Engineer: The target is the Stage 0 sporulation protein A homolog from Eubacteriales: MNILTWDGLADIDSFHGERVMIIDDNEINLEVMQTIFNDFGLHTDAFVSGQKALESYQNSEPFSYQFILIDLNLYGMDGYDIAKFIRSADRQDSKEIPIYAVTANLLPSAKMKATECEMNGYVDKPVNYAALLEMIHSVLGV

The starting nanobody, numbered sequentially along its chain, is: QVQLVESGGGLVQPGRSLRLSCAASGYTFSGNAIAWYRQAPGKQRELVASIAYRGRTKYADSVKGRFTISRDNGKNTVYLQMNSLKPEDTAVYYCNVLLTDYWGQGTQVTVSS

Folding the sequences together gives this model.
């Protein structure tokens, strides 16, 4: 059973170019998410590497990224470490930017660790894109 | 341990007002997106109002102009001011941190003449 078709997304309002970051070492997952997000009017920067994502964040203007999605199962630097690095950055948006964990197995211990690393919440895999896009509208207030 | 506690529900006559509160412990509301949902008997839970991480608010059409969501950073609390209450507003009201499974226990609002 496939999760959703493009037809299931027909009633979701479009965004207006809000810039977002997604991080996942699975290139197929990134391409799917980026395509869907961009089709709905988000400006999505996608990274297979936590190091490249952090470089892009550090080089960005404060508040240009509106939220960040981080897969917890990253090779090398784990998603919790990425969140901690962003939260420790010496810039105006480091404590405010919403950071959400993406995970296939949301055990209570993973929820606790996400909170301890100052992540704002979590998205279960497989991603329900209609639900996620509606929730992003509410998170951003648009 | 994250805990959300709603309060302020009750039985009121149509046209009156109530103010609901949702207080958090173990989680900071400031800088996070919070929503009020409601569930009437035999109906699905529905979004009533939300406050975005930067403070912008959204409302269901059925409550727009009557309900106001707000937050108090100093008290780690989110409010729902409910004015001009109608019998169709009768429900259990829940607060939720968006994109989490953090929910309160709910508070009953009953609007009856």
């Amino acid at each position: 059973m496939n999760i959703l078709t493009w037809d299931g997304l027909a009633d979701i309002d479009s965004f207006h170019g809000e810039r977002v970051m997604i991080i996942d070492d699975n290139e197929i997952n990134l391409e799917v998410m980026q395509t869907i997000f961009n089709d709905f009017g988000l400006h999505t920067d996608a990274f297979v590497s936590g190091q490249k994502a952090l470089e892009s964040y550090q080089n960005s203007e404060p508040f240009s990224y509106q939220f960040i999605l981080i897969d917890l199962n990253l090779y090398g630097m784990d998603g919790y470490d990425i969140a901690k690095f962003i939260r420790s950055a010496d810039r105006q948006d480091s404590k405010e930017i919403p950071i959400y964990a993406v995970t296939a197995n949301l055990l209570p211990s993973a929820k606790m660790k996400a909170t301890e690393c100052e992540m704002n919440g979590y998205v279960d895999k497989p991603v329900n894109y209609a639900a996620l896009l509606e929730m992003i509208h509410s998170v951003l207030g648009v | 341990q994250v805990q959300l506690v709603e309060s302020g529900g009750g039985l009121v006559q149509p046209g009156r007002s109530l103010r609901l509160s949702c207080a958090a412990s173990g989680y900071t509301f400031s800088g996070n997106a919070i929503a009020w949902y409601r569930q009437a008997p035999g109906k699905q839970r529905e979004l009533v109002a939300s406050i975005a991480y930067r403070g912008r608010t959204k409302y269901a059409d059925s409550v727009k102009g009557r309900f106001t969501i707000s937050r108090d950073n100093g008290k780690n609390t989110v409010y729902l001011q409910m004015n001009s209450l109608k019998p169709e507003d009768t429900a259990v009201y829940y607060c939720n941190v968006l994109l989490t499974d953090y929910w309160g226990q709910g508070t009953q609002v009953t609007v009856s003449s």

Analyst: Every structure and binding outcome here is computed, not measured in a laboratory.

Engineer: The first design makes T100Y and Y102F in the binder's CDR3, where T100 rests against target Y122 and Y102 hydrogen-bonds to target T115. True or false: it binds less well than the start.

Analyst: True, predicted binding is far weaker, and no reliable complex emerges. Added bulk or the missing hydroxyl could be responsible. The start remains the incumbent.

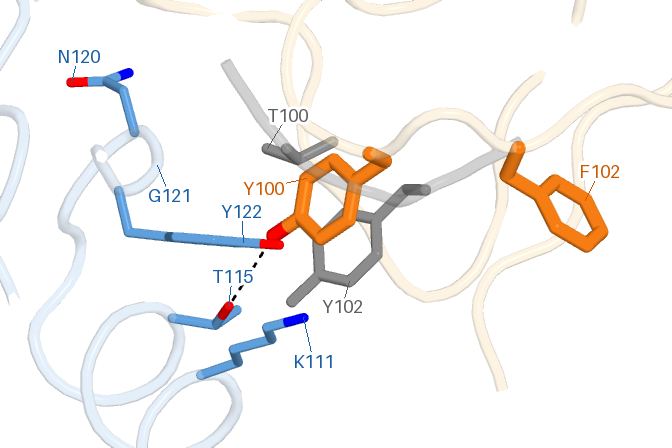
T100Y and Y102F near target K111, T115 and Y122, with old side chains gray, new ones orange and target residues blue. Each close-up shows one of several predicted models, with close polar atoms joined by dashes; the description keeps to bonds found in a majority of the models.

Engineer: Are Y27N, Y53H, L99F and Y102N together likely to be harmful? Y27 in CDR1 bonds to target N120's backbone, and Y102 to T115. Y53 in CDR2 contacts target Q66, E96, P98, V139 and L140, while L99 lies against target Y100 and M135.

Analyst: Yes, the prediction is much worse, with no convincing placement. All three binder loops change at the interface, so no single change can be blamed.

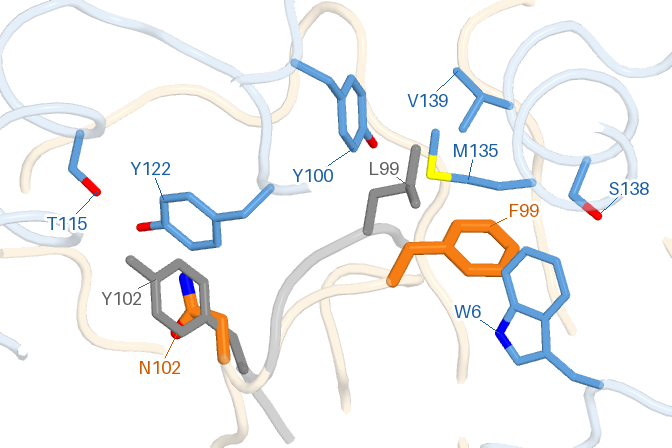
L99F and Y102N near target Y100, T115, Y122 and M135.

Engineer: What would you expect from S50T and L99G? S50 in CDR2 only grazes target S138. L99, besides its side-chain packing, pairs backbones with target Y122.

Analyst: Expect weaker binding. G99 keeps the backbone bond but gives up the packing, and binder L98 leaves target M135. New contacts, including binder Y27 against target T115, apparently do not compensate in this combination.

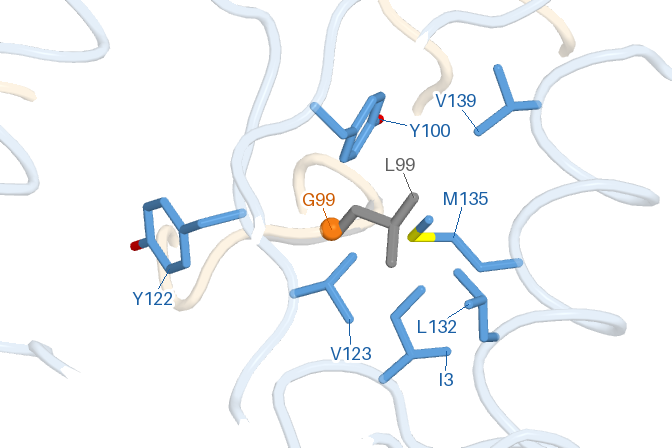
L99G near target Y100, Y122 and M135.

Engineer: Next come Y53F, R54L, L98N and L99F. Y53 hydrogen-bonds to target Q66's backbone, R54 skims target F63 and Q66, and L98 and L99 cover the target patch around M135. True or false: binding falls below the incumbent's.

Analyst: True, it is predicted to fall sharply, leaving no dependable pose. Polar asparagine may be a poor partner for target M135 and V139, though the other changes could matter too.

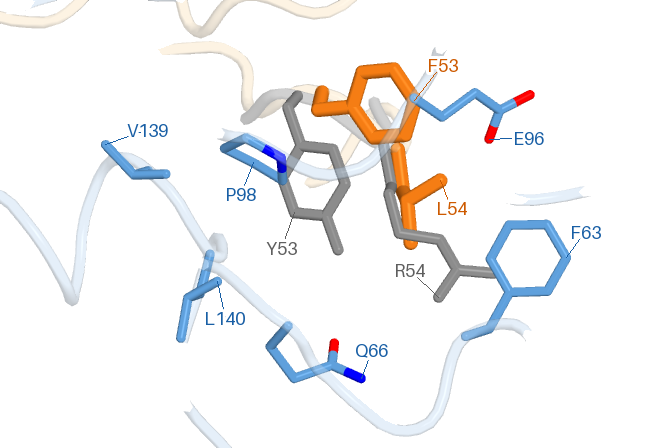
Y53F and R54L, laid onto the earlier design's pose, near target F63, Q66, P98 and L140.

Engineer: Is the same set likely to be harmful with Y53H instead, alongside R54L, L98N and L99F? Histidine replaces the ring lying against target P98, V139 and L140.

Analyst: Yes, it is also predicted to be far worse, without a credible complex. The shared changes may be at fault, or neither ring may substitute for tyrosine.

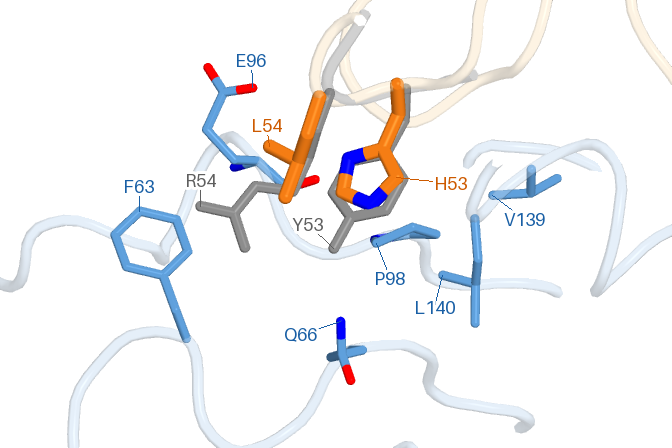
Y53H and R54L near target Q66, E96, P98 and L140.

Engineer: What would you expect from T100N and D101A? Both old CDR3 residues touch target Y122, and D101 forms a salt bridge with target K111.

Analyst: Expect much weaker binding, with the placement unresolved. Alanine cannot pair with lysine's positive charge, which is a plausible cause, although T100N may contribute.

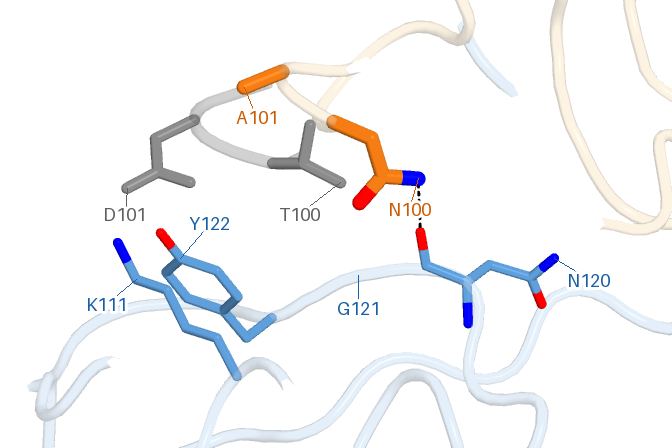
T100N and D101A near target K111 and Y122.

Engineer: Take T100Y alone, replacing the threonine against target Y122. True or false: it binds less well than the incumbent.

Analyst: True, by a wide predicted margin, and again no pose is trustworthy. This change is enough to do the damage in the starting sequence, perhaps because the loop cannot accommodate the ring.

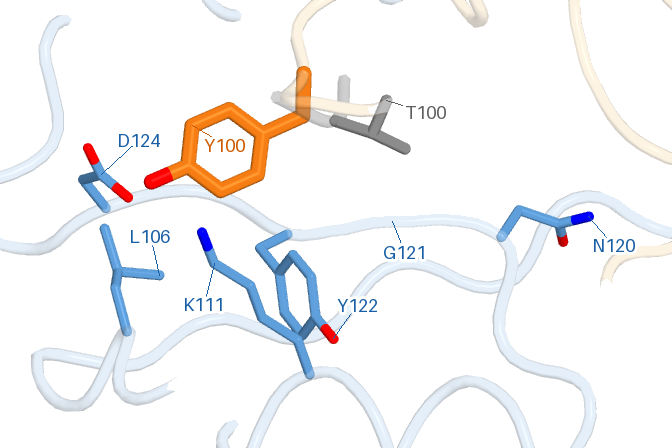
T100Y near target K111, N120, G121 and Y122.

Engineer: Are N32S and L99G likely to be harmful? N32 in CDR1 presses against and hydrogen-bonds to target N120, and L99 contacts target Y100, Y122 and M135.

Analyst: No, likely beneficial, and this becomes the incumbent. S32 keeps the bond to N120, and G99 the backbone pairing with Y122. Binder S30 gains bonds to target K95's backbone and N120, and binder Y27 settles against N120. The smaller serine may let CDR1 sit closer. Since L99G fared worse with S50T, N32S is the likelier contributor, but it is not tested alone.

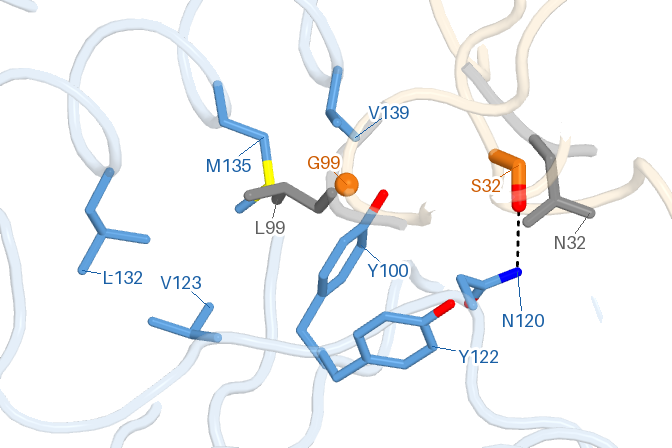
L99G and N32S near target Y100, N120, Y122 and M135.

Engineer: On that incumbent, what would you expect from Y27F and T100Y? Y27 lies against target T115 and N120 and bonds to N120's backbone, while T100 touches target Y122.

Analyst: Expect far weaker binding. The new tyrosine reaches target T115 and the stretch from M119 to Y122, but F27 hardly engages T115. Binder D101 loses its salt bridge to target K111 and its bond to Y122, and binder Y102 loses its bond to T115. The ring seems to fit at its neighbors' expense.

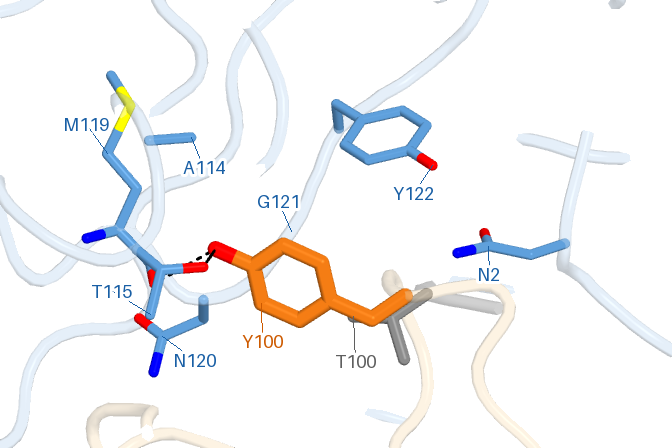
T100Y near target T115, M119, N120, G121 and Y122.

Engineer: Now Y27I and K58I. Y27 holds target T115 and N120, and K58 in CDR2 hydrogen-bonds to target V142's backbone. True or false: binding is weaker than the incumbent's.

Analyst: True, the modelled drop is large. I27 merely brushes target T115, as I58 does S138. Neither side chain can hydrogen-bond, and neither offers much packing in return, which probably explains the loss.

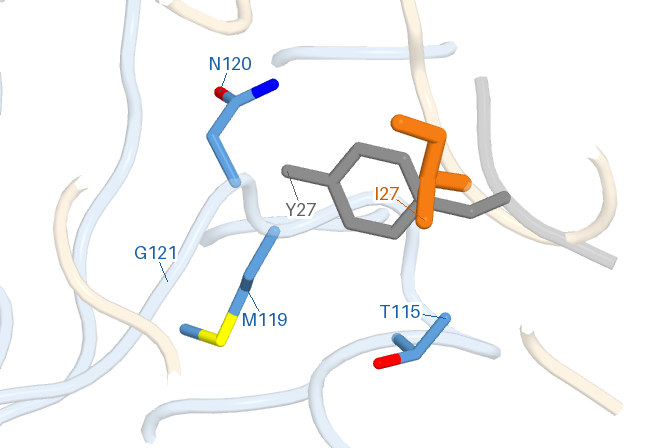
Y27I near target T115, M119, N120 and G121.

Engineer: Are G26L, Y27F, T100Y and Y102F together likely to be harmful? G26 is only just in reach of target T115. Y27 contacts target T115 and N120, T100 meets Y122, and Y102 touches both T115 and Y122.

Analyst: No, the prediction improves, and the whole set carries forward. Binder Y100 spreads over target K111, T115, N120, G121 and Y122 and bonds to M119's backbone. Binder F27, F102 and framework V2 gather on T115, and D101 keeps its salt bridge.

Y27F with T100Y did badly, so G26L, Y102F or both make the difference. L26 still scarcely touches the target, so my inference is that F102 helps the rings cluster around T115's methyl group.

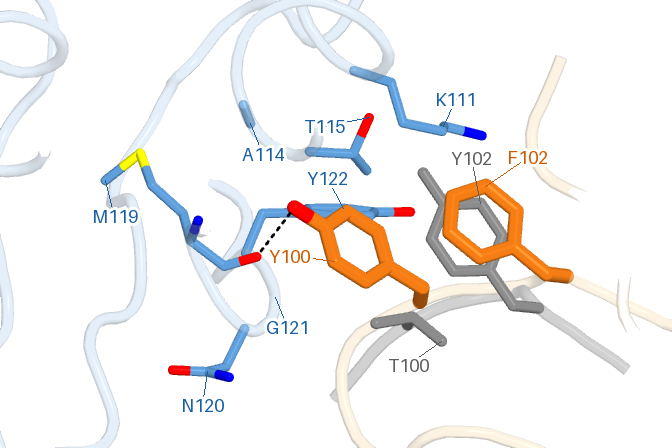
T100Y and Y102F near target K111, T115, M119 and Y122.

Engineer: What would you expect from S50T alone? S50 has no consistent contact with the target in this incumbent.

Analyst: Expect roughly unchanged binding, so the incumbent stays. T50 makes no lasting contact either, which probably explains why the extra methyl is tolerated. Binder L98 slips off target M135 and S138 without evident cost.

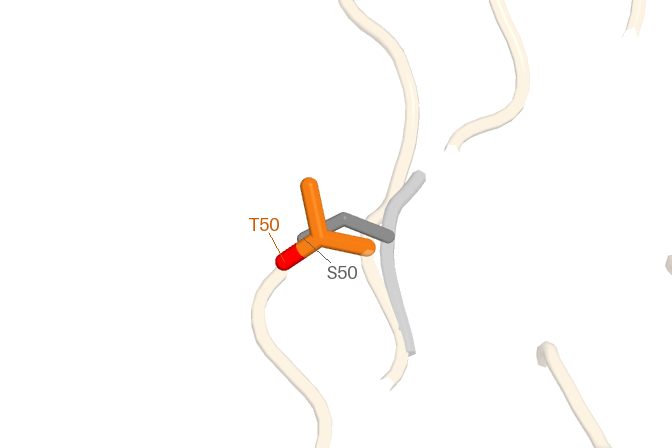
S50T, with no target residue close enough to be drawn.

Engineer: Consider Y53F and Y100F. Binder Y53 bonds to target Q66 and lies along E96, P98, V139 and L140, while binder Y100 bonds to target M119's backbone. True or false: the design binds less well.

Analyst: True, according to the prediction. Both rings keep much of their packing, but F53 loses target Q66 and E96, and F100 loses M119 and K111 while gaining N2 and A114. The hydroxyls probably help anchor the rings, though their separate worth is unclear.

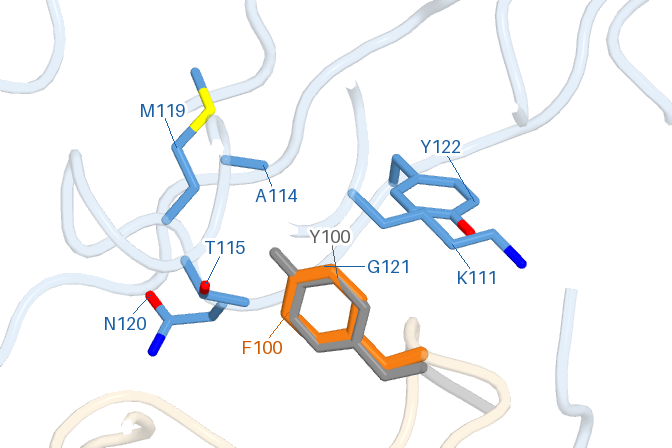
Y100F near target A114, T115, M119 and Y122.

Engineer: Is V97P likely to be harmful? V97, near the start of CDR3, makes only glancing contact with target N120.

Analyst: No, it is predicted to help, and it becomes the incumbent. The contacts do not explain this: P97 has no persistent target partner, and binder L98 loses target S138. Proline restricts the backbone, so it may hold CDR3 in a favorable shape.

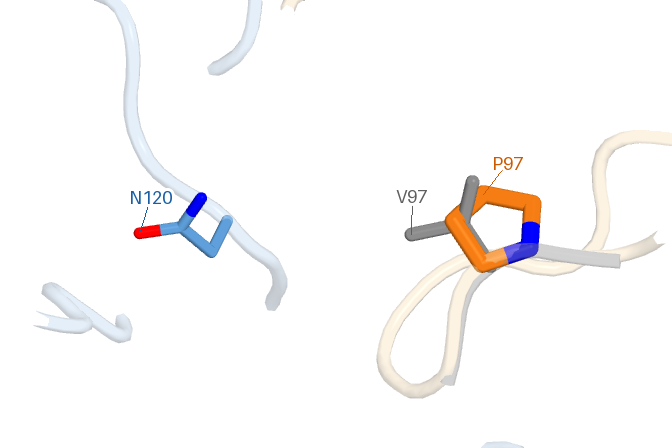
V97P near target N120.

Engineer: What would you expect from L98I? Binder L98 now nestles against target I3 and L4, and its backbone bonds to target Y100.

Analyst: Expect weaker binding. The backbone bond survives, but the packing on I3 and L4 disappears. Isoleucine is similarly hydrophobic but branches closer to the backbone, so shape is the likely problem.

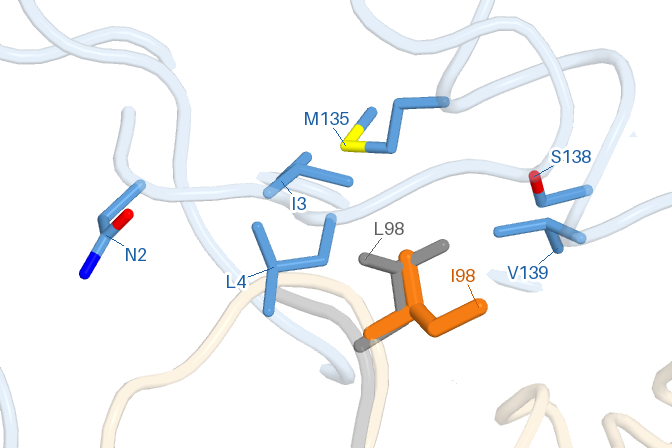
L98I near target I3, L4, M135 and V139.

Engineer: Take S30G and Y53F. S30 bonds to target K95's backbone and, through its own backbone, to N120. Y53 lies on target E96, P98, V139 and L140. True or false: binding falls below the incumbent's.

Analyst: True, it is computed to be weaker. G30 keeps the N120 bond but loses K95, and F53 again loses E96. A new bond from binder N73 to E96 apparently cannot compensate. Hydroxyls seem to suit this polar edge, although neither change is isolated.

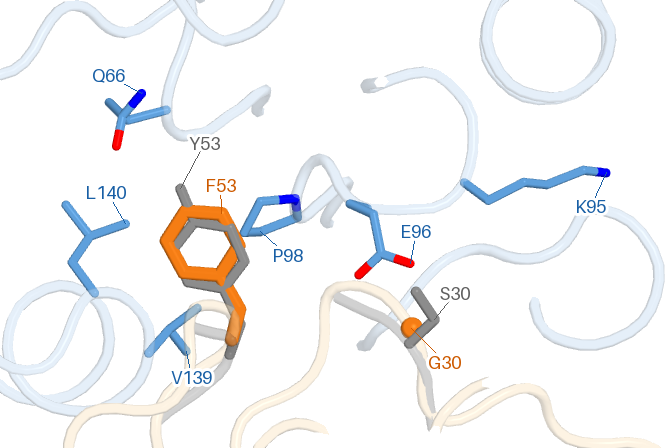
Y53F and S30G near target K95, E96, P98 and L140.

Engineer: Which design is best overall?

Analyst: The V97P design, which also carries G26L, Y27F, N32S, L99G, T100Y and Y102F. It has a confidently modelled interface and is predicted to bind far better than the start.

Its sequence is: QVQLVESGGGLVQPGRSLRLSCAASLFTFSGSAIAWYRQAPGKQRELVASIAYRGRTKYADSVKGRFTISRDNGKNTVYLQMNSLKPEDTAVYYCNPLGYDFWGQGTQVTVSS

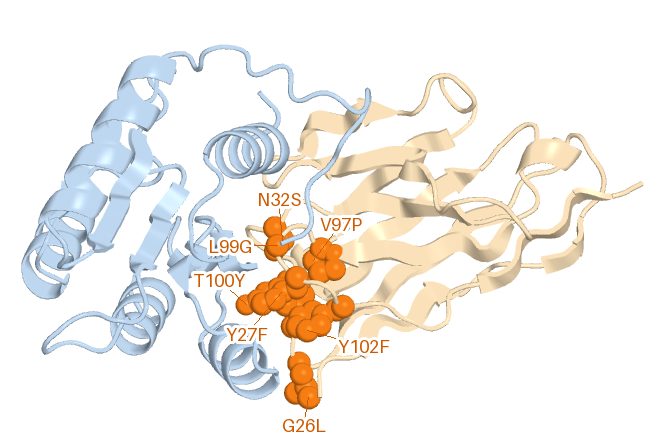
The final complex, with the target pale blue, the binder pale orange and side chains that differ from the start as orange spheres.

Engineer: What does this target want from a binder?

Analyst: The predictions favor a CDR3 with proline at 97, leucine at 98 against target I3 and L4, and glycine at 99 pairing backbones with target Y122. Tyrosine at 100 covers target M119 to Y122, and aspartate at 101 meets target K111. That tyrosine is favored only in a suitable setting, here L26 plus phenylalanines at 27 and 102, with the rings on target T115.

In CDR1, they favor serines at 30 and 32, bonding to target K95 and N120. In CDR2, they favor tyrosine at 53 across target E96, P98, V139 and L140. Binder L47, S50, K58 and A60 also surround target W6, though the value of that contact is untested.

They disfavor isoleucine at 98 and tyrosine at 100 introduced on its own. Combinations that remove the charge at 101, strip the hydroxyl from 53, or put isoleucine at 27 and 58 are also predicted to bind less well.